# Substitutions in a nanobody against a ZPR1 zinc finger protein

The surface this nanobody covered was a largely hydrophobic helical face, flanked by acidic side chains and a neighbouring strand. It belonged to a ZPR1 zinc finger domain-containing protein from Candidatus Sysuiplasma superficiale.

Target: MPCIACGERKMINTLTSLTLPYIGRAMQTTYVCGSCGFKHSDLIILENKGPTRFELSVESARALDSKIVRSNSGTIRIPEIGTNIEPGTASECFITNVEGVLNRISDVVSLVKMDAEQDVYERCERLLERIDRMKEGNEPFHLVVEDPYGNSAIIGKDVSVTELDENQARLLQTGETTFDISSGGPGGFMNTGPKRQ

Starting nanobody: EVQLVESGGGLVQPGGSLRLSCAASGSTFSALPMAWYRQAPGKGRELVAGISIKGRTKYADSVKGRFTISRDNAKNTLYLQMNSLRPEDTAVYYCAFGIFNLDGVSLRYYWGQGTLVTVSS

Structure prediction before any mutation:
């Protein structure tokens, strides 16, 4: 395939096996262009450990440094602000910390606020102020990571781990239930819960 | 299905310029806020620039005045013009968008594979 950086068809694919904390076996795919030296790597998780939930109570600024590994099937939740970061059809695996999750939420809310009027603007402002307090360690909250294949984790102090039963696992979204992103009002966004019929 | 493909990265000398492009397919490009993120080795992904549905822009302090984000809704393409490049701008650059629900924050992030920008002598 053509190189992303230079367009030449000189890409070389290399596979490397890894073992990651809590995740287990993974495959790192590295693409190197023989023409310009561009290098890109992807991570493929090889384990299916069954449905798992990780929970962290973030009560101080120190907990904001706890690490989150989210596989392409993982959902991150912050119940206090009603936030879910769900897998999509083109989900990626990533590693971040709790503050990084908050920053991603703030980034999107800030972009929406730039166009917002009236009550939408005020709701965005209140949410951003709340997230700022959370990032400062001044507002406690919970961070939850759920993964039907157990390939996601929270790594840090005082993290609780629970195996999910079949009913709980069935409610998780794995990308197959993403629908109607173009329906709803201005902005083109819709919260789509599990579809039952 | 939404796919994002970044292009335009490469090796450039300090002070040089590059223009990154992100082609989007499958979904309604013009109805979504979009952004460029970057990830340097050993660091998390960070916001570089964002553009709202109506075209309003936001920049990280470290790139303000040097980078310009823009979008062409007719071509479903997001751009990042990068001028006065510095070695600390070396990173993989990703275009992204998130789906946001006002009744609760429900986000689905979509990322491209990234394009590498290397700034060195």
């Amino acid at each position: 395939m053509p190189c992303i950086a230079c367009g030449e068809r000189k890409m070389i694919n290399t596979l490397t096996s890894l073992t990651l904390p809590y995740i287990g076996r993974a495959m790192q795919t590295t693409y190197v262009c023989g023409s310009c030296g561009f290098k890109h790597s992807d991570l493929i998780i090889l384990e299916n450990k069954g449905p798992t939930r990780f929970e962290l109570s973030v009560e101080s600024a120190r907990a904001l440094d706890s690490k989150i590994v989210r596989s392409n099937s993982g959902t991150i939740r912050i119940p206090e602000i009603g936030t879910n970061i769900e897998p999509g059809t083109a989900s990626e695996c990533f590693i971040t910390n709790v503050e990084g999750v908050l920053n991603r939420i703030s980034d999107v809310v800030s972009l929406v606020k730039m166009d917002a009027e009236q009550d939408v603007y005020e709701r965005c402002e209140r949410l951003l102020e709340r997230i700022d307090r959370m990032k400062e360690g001044n507002e406690p909250f919970h961070l939850v990571v759920e993964d039907p294949y157990g390939n996601s984790a929270i790594i840090g102090k005082d993290v609780s781990v629970t195996e999910l039963d079949e009913n709980q696992a069935r409610l998780l979204q794995t990308g197959e239930t993403t629908f109607d992103i173009s329906s709803g009002g201005p902005g083109g966004f819709m919260n789509t819960g599990p579809k039952r019929q | 299905e939404v796919q994002l493909v970044e292009s335009g990265g490469g090796l450039v000398q300090p002070g040089g310029s590059l223009r990154l492009s992100c082609a989007a397919s499958g979904s309604t490009f013009s109805a979504l806020p979009m952004a460029w993120y970057r990830q340097a080795p050993g660091k998390g992904r960070e916001l570089v620039a964002g553009i709202s549905i109506k075209g309003r822009t936001k920049y990280a302090d470290s790139v303000k005045g040097r980078f310009t984000i823009s979008r062409d809704n007719a071509k479903n393409t997001l751009y990042l013009q990068m001028n006065s490049l510095r070695p600390e701008d070396t990173a993989v650059y990703y275009c992204a968008f998130g789906i946001f629900n006002l009744d609760g924050v429900s986000l689905r992030y979509y990322w491209g594979q990234g394009t590498l920008v290397t700034v060195s002598s």

Nothing here was measured; the structures and binding effects were all computational predictions. Numbering runs sequentially along each chain, without an antibody scheme. Each nanobody mutant was compared with the parent sequence, the best design up to that point.

## Ser27 to Asn, Gly50 to Val, Arg108 to Lys

These substitutions greatly reduced predicted affinity, and the mutant could not be placed reliably on the target. In the parent, Ser27 had no lasting contact, Gly50 grazed target Leu111, and Arg108 formed a salt bridge with target Glu86. Crowding by valine or lysine's shorter reach might have mattered, but neither was tested alone.

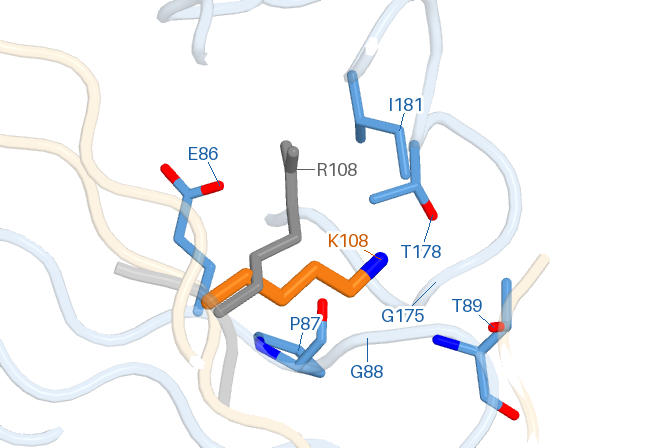
Arg108 to Lys, overlaid on the parent's pose near target Glu86, with the old side chain gray, the new one orange and target residues blue. Only one of the repeated predictions is pictured each time, with dashes for its possible hydrogen bonds; a bond that most other predictions lack is treated as absent in the text.

## Ser52 to Asp, Ile99 to Thr, Gly104 to Asp

This mutant was predicted to bind far worse than the parent, with no dependable pose. Ser52 in CDR2 had packed against target Met114 and hydrogen-bonded to target Asp115, while Ile99 and Gly104 had made little or no contact. An aspartate beside Asp115 plausibly brought repulsion, though the other substitutions could have contributed.

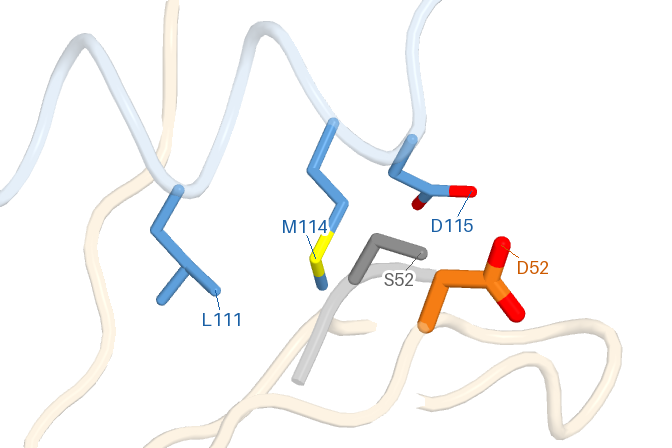
Ser52 to Asp beside target Leu111, Met114 and Asp115.

## Tyr110 to Leu

In a word, the prediction was neutral. Leucine lay against target Gly88 as tyrosine had, suggesting that this CDR3 contact did not require a ring. The pose shifted, and nanobody Tyr94 gained a hydrogen bond to target Glu92, but the parent stayed.

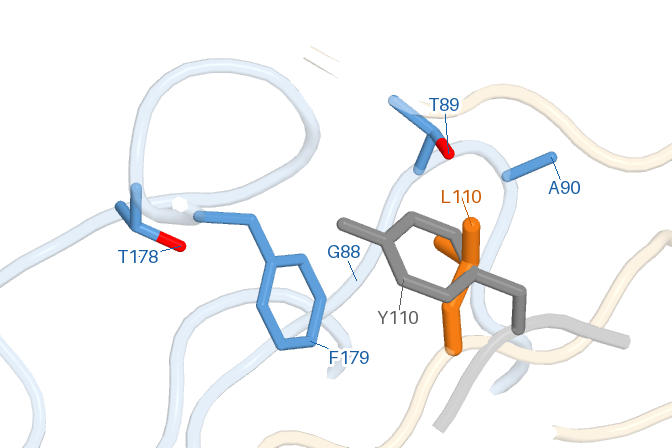
Tyr110 to Leu beside target Gly88, Thr89 and Ala90.

## Ser52 to Asn

The computed verdict was that this substitution destabilized binding. Serine's contacts with target Met114 and Asp115 gave way to an uncertain pose. Asparagine is uncharged, so repulsion could not explain this; like aspartate, it may have been too large for the spot.

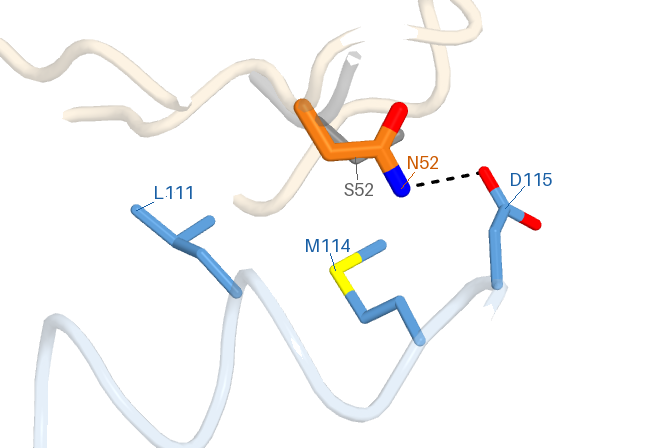
Ser52 to Asn beside target Met114 and Asp115.

## Ile99 to Thr

Predicted affinity stayed about flat, and the parent was retained. Neither side chain touched the target consistently, although the pose moved and nanobody Leu102 lost its backbone hydrogen bond to target Arg123. This substitution alone therefore seemed unlikely to explain the earlier triple mutant's loss.

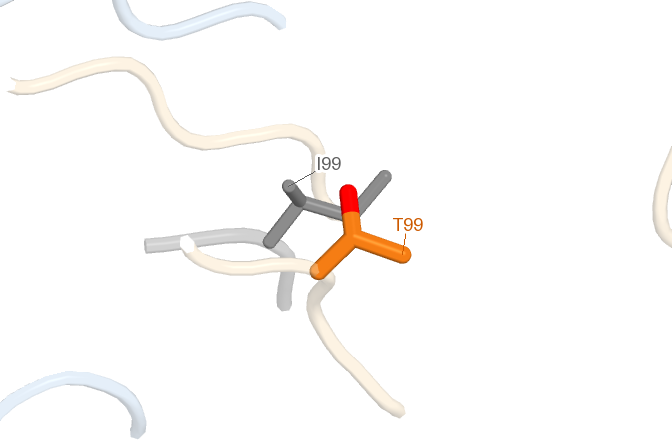
Ile99 to Thr, with the old binder overlaid on the new pose and no target residue close enough to draw.

## Val105 to Asn

Introduced into CDR3, this substitution improved predicted binding, and the mutant became the parent. Valine had rested on target Leu127. In a shifted pose, asparagine hydrogen-bonded to the backbone of target Ile81, packed against target Thr83 and bonded to it through its own backbone. Polar contacts along the strand apparently outweighed the lost hydrophobic ones, including nanobody Ser52's with target Met114.

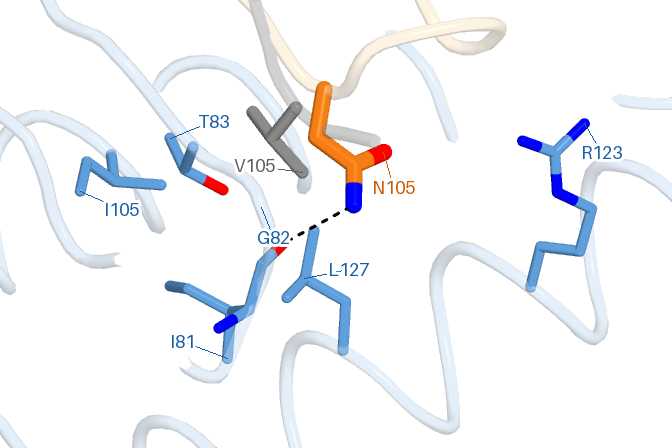
Val105 to Asn among target Ile81, Gly82, Thr83 and Leu127.

## Arg56 to Asn, Gly104 to Thr, Asn105 to Gly

Together these greatly enhanced predicted affinity, and all were carried forward. Asn56 kept arginine's packing against target Met114, added a hydrogen bond to that residue's backbone, and replaced the salt bridge to target Asp115 with a hydrogen bond. Thr104, like glycine, only brushed the target. Gly105 exchanged asparagine's contacts for a backbone-to-backbone hydrogen bond with target Asn84, as the pose shifted. Better backbone pairing was a plausible reason, but no single substitution could take the credit.

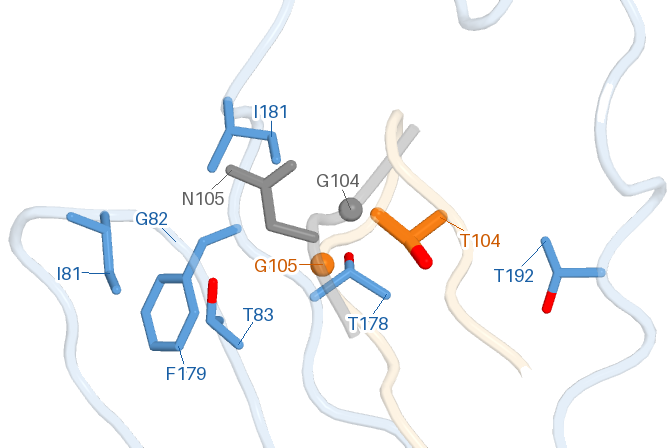
Asn105 to Gly and Gly104 to Thr near target Ile81, Gly82 and Thr83.

## Ser106 to Ala

The alanine mutant was predicted to bind worse than the parent. Ser106 in CDR3 had hydrogen-bonded to target Glu86, whereas alanine, lacking the hydroxyl, merely skimmed Glu86 and Asn84. Losing that bond was a likely cost.

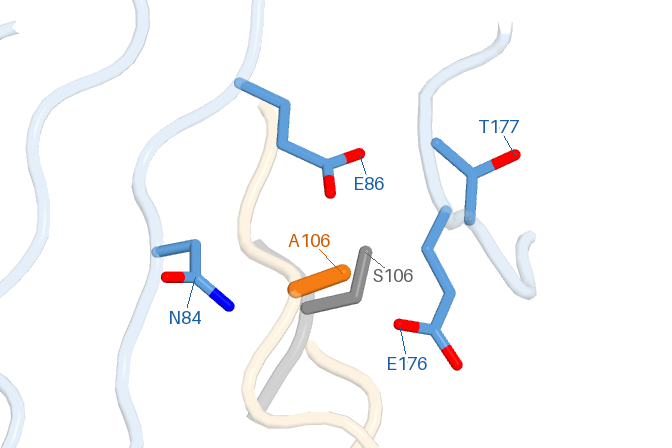
Ser106 to Ala beside target Asn84 and Glu86.

## Ser106 to Asn

Summed up in a word, the prediction was again worse. Yet asparagine hydrogen-bonded to both target Glu86 and Asn84, so the bonds alone did not explain it. The pose shifted and nanobody Arg108 stopped packing against Glu86, hinting that the site suited serine's small size as well as its hydroxyl.

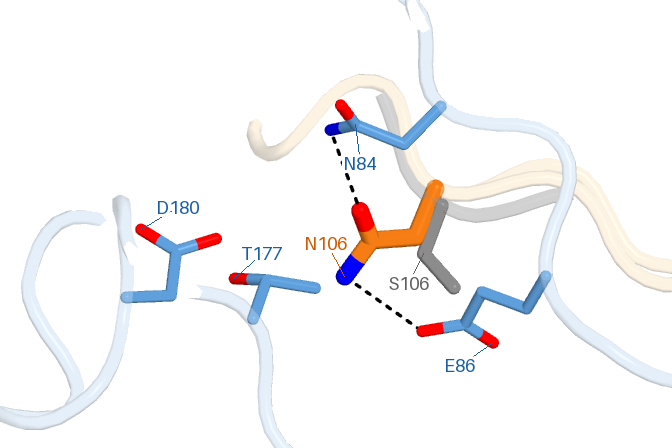
Ser106 to Asn beside target Asn84, Glu86 and Thr177.

## Ile53 to Val, Asp103 to Pro, Tyr109 to Phe

This combination was judged destabilizing for the modelled complex. Val53 preserved the backbone hydrogen bond to target Asp115, but Pro103 gave up aspartate's salt bridge to target Arg123. Phe109 still packed against target Ile85, Arg104 and Val108, yet lacked tyrosine's hydrogen bond to the Arg104 backbone. Either polar loss could have mattered.

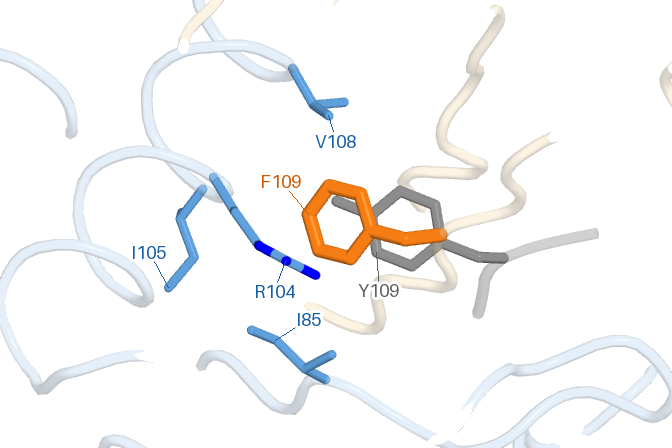
Tyr109 to Phe against target Ile85, Arg104, Ile105 and Val108.

## Leu102 to Phe

Predicted affinity went down. Leucine had packed against target Arg123 and hydrogen-bonded to it through the backbone; phenylalanine only grazed target Val112. Neighbouring nanobody Asp103 lost its salt bridge and Phe100 lost contact with target Val108, suggesting that the bulkier ring unsettled this stretch of CDR3.

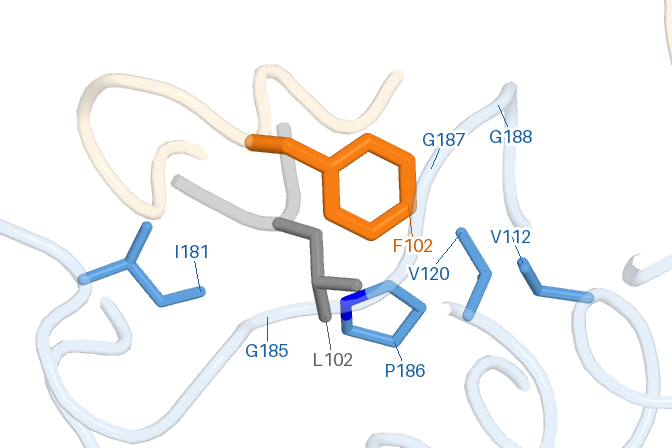
Leu102 to Phe near target Val112 and Val120.

## Ile53 to Pro, Ile99 to Glu, Gly105 to Tyr

Introduced together, these impaired predicted binding. Proline has no backbone NH, and the hydrogen bond from position 53 to target Asp115 disappeared. Glu99, like isoleucine, found no stable partner. Tyr105 kept the backbone pairing with target Asn84 and packed against target Thr83. Proline was a reasonable suspect, though its effect was not isolated.

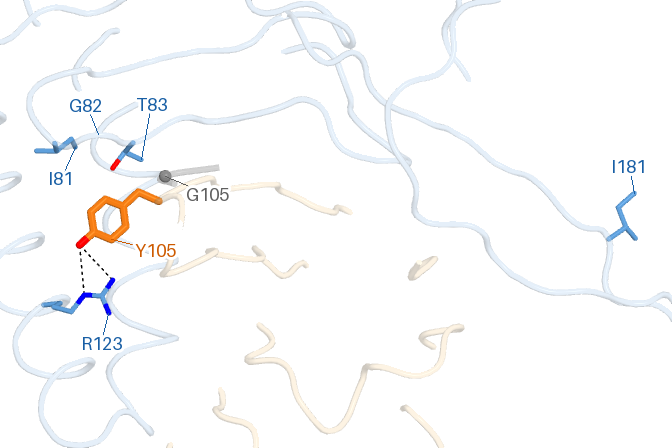
Gly105 to Tyr near target Ile81, Gly82 and Thr83.

## Asn56 to Phe, Ser106 to Gly, Tyr110 to Ser

These substitutions reduced predicted affinity. Phe56 still lay against target Met114 but lost the hydrogen bonds to its backbone and to target Asp115. Gly106 lost the bond to target Glu86, as alanine had. Position 110 made only glancing contact before and after, so the polar losses seemed the likelier cause.

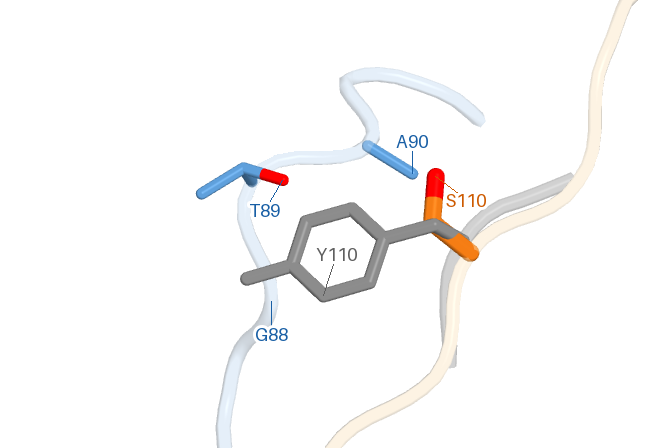
Tyr110 to Ser near target Gly88, Thr89 and Ala90.

## Asp103 to Ser, Gly105 to Thr, Tyr109 to Thr

This mutant was expected to bind far worse than the parent. Ser103 lost the salt bridge to target Arg123. Thr105 bonded to the backbone of target Gly82 instead of pairing with Asn84. Thr109 reached target Glu92 with a hydrogen bond but abandoned tyrosine's contacts with target Ile85, Arg104 and Val108. Several CDR3 anchors went at once, so their costs could not be separated.

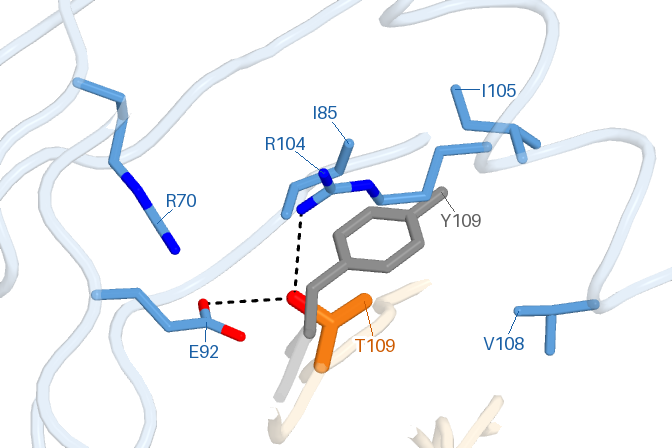
Tyr109 to Thr among target Ile85, Glu92, Arg104 and Val108.

## Gly105 to Leu

The short version of this prediction was much worse. Leucine packed against target Gly82, the backbone bond to target Asn84 vanished, and the pose shifted. Threonine had also lost that bond, whereas the larger tyrosine had kept it in a mutant that fell less far. Strand pairing thus seemed to matter more than size alone.

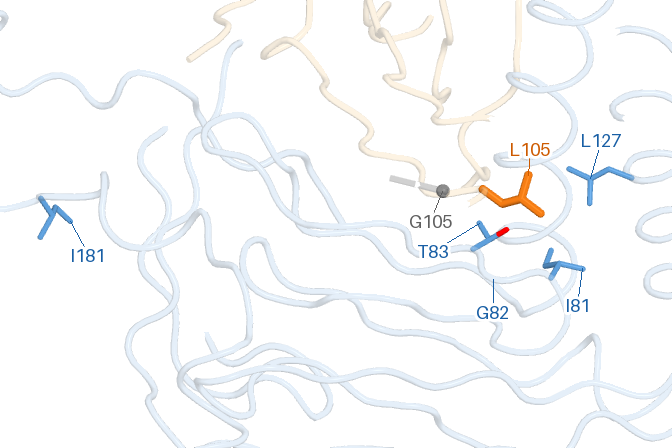
Gly105 to Leu near target Gly82, Thr83 and Leu127.

## Gly98 to Ile

The computed verdict was stabilizing for binding, and the substitution was kept. Glycine had made no lasting contact; isoleucine packed against target Val108 and Phe189, and nanobody Phe100 also gained contact with Phe189. The new CDR3 side chain probably filled unused space in a hydrophobic cluster.

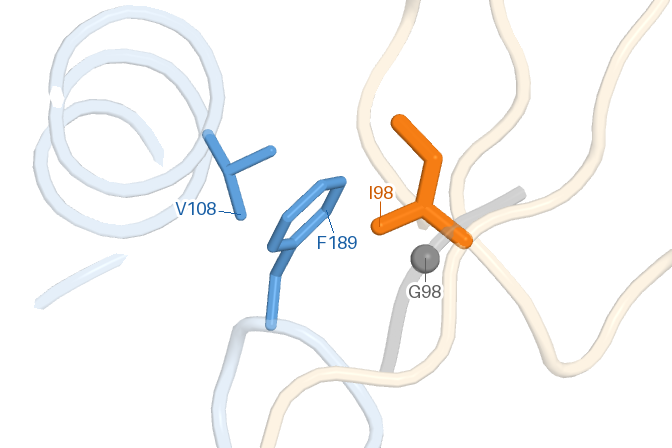
Gly98 to Ile against target Val108 and Phe189.

## What this target asked of a binder

That last mutant was the best overall, predicted to bind far better than the starting nanobody, with a confidently modelled interface. Relative to the start, it carried Arg56 to Asn, Gly98 to Ile, Gly104 to Thr and Val105 to Gly.

Final nanobody: EVQLVESGGGLVQPGGSLRLSCAASGSTFSALPMAWYRQAPGKGRELVAGISIKGNTKYADSVKGRFTISRDNAKNTLYLQMNSLRPEDTAVYYCAFIIFNLDTGSLRYYWGQGTLVTVSS

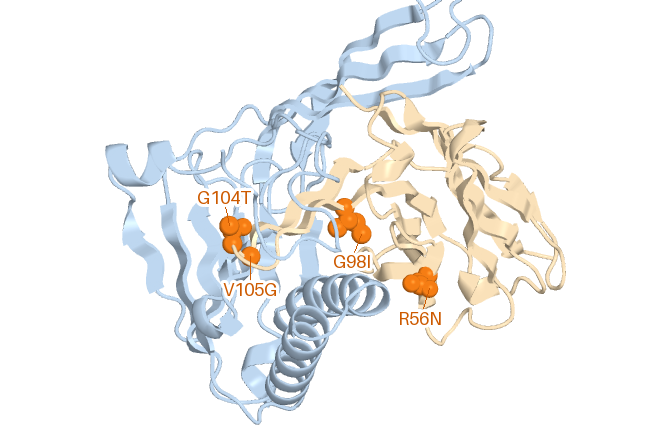
The whole final complex, with the target pale blue, the nanobody pale orange and the side chains that differ from the start as orange spheres.

In CDR2, the predictions favored hydrogen bonds around target Met114 and Asp115, from a small serine at nanobody position 52, the backbone at 53 and 54, and asparagine at 56. In CDR3, they favored the backbones of Gly105 and Leu107 pairing with the target strand, and Ser106 and Arg108 engaging target Glu86. Hydrophobic Ile98, Phe100 and Tyr109 covered target Val108, while Leu102 and acidic Asp103 held target Arg123. Positions 99 and 110 tolerated the single substitutions tried early on.

The predictions argued against enlarging Ser52 or Leu102, replacing Ser106 with alanine or asparagine, and any side chain at 105 that broke the backbone pairing with target Asn84.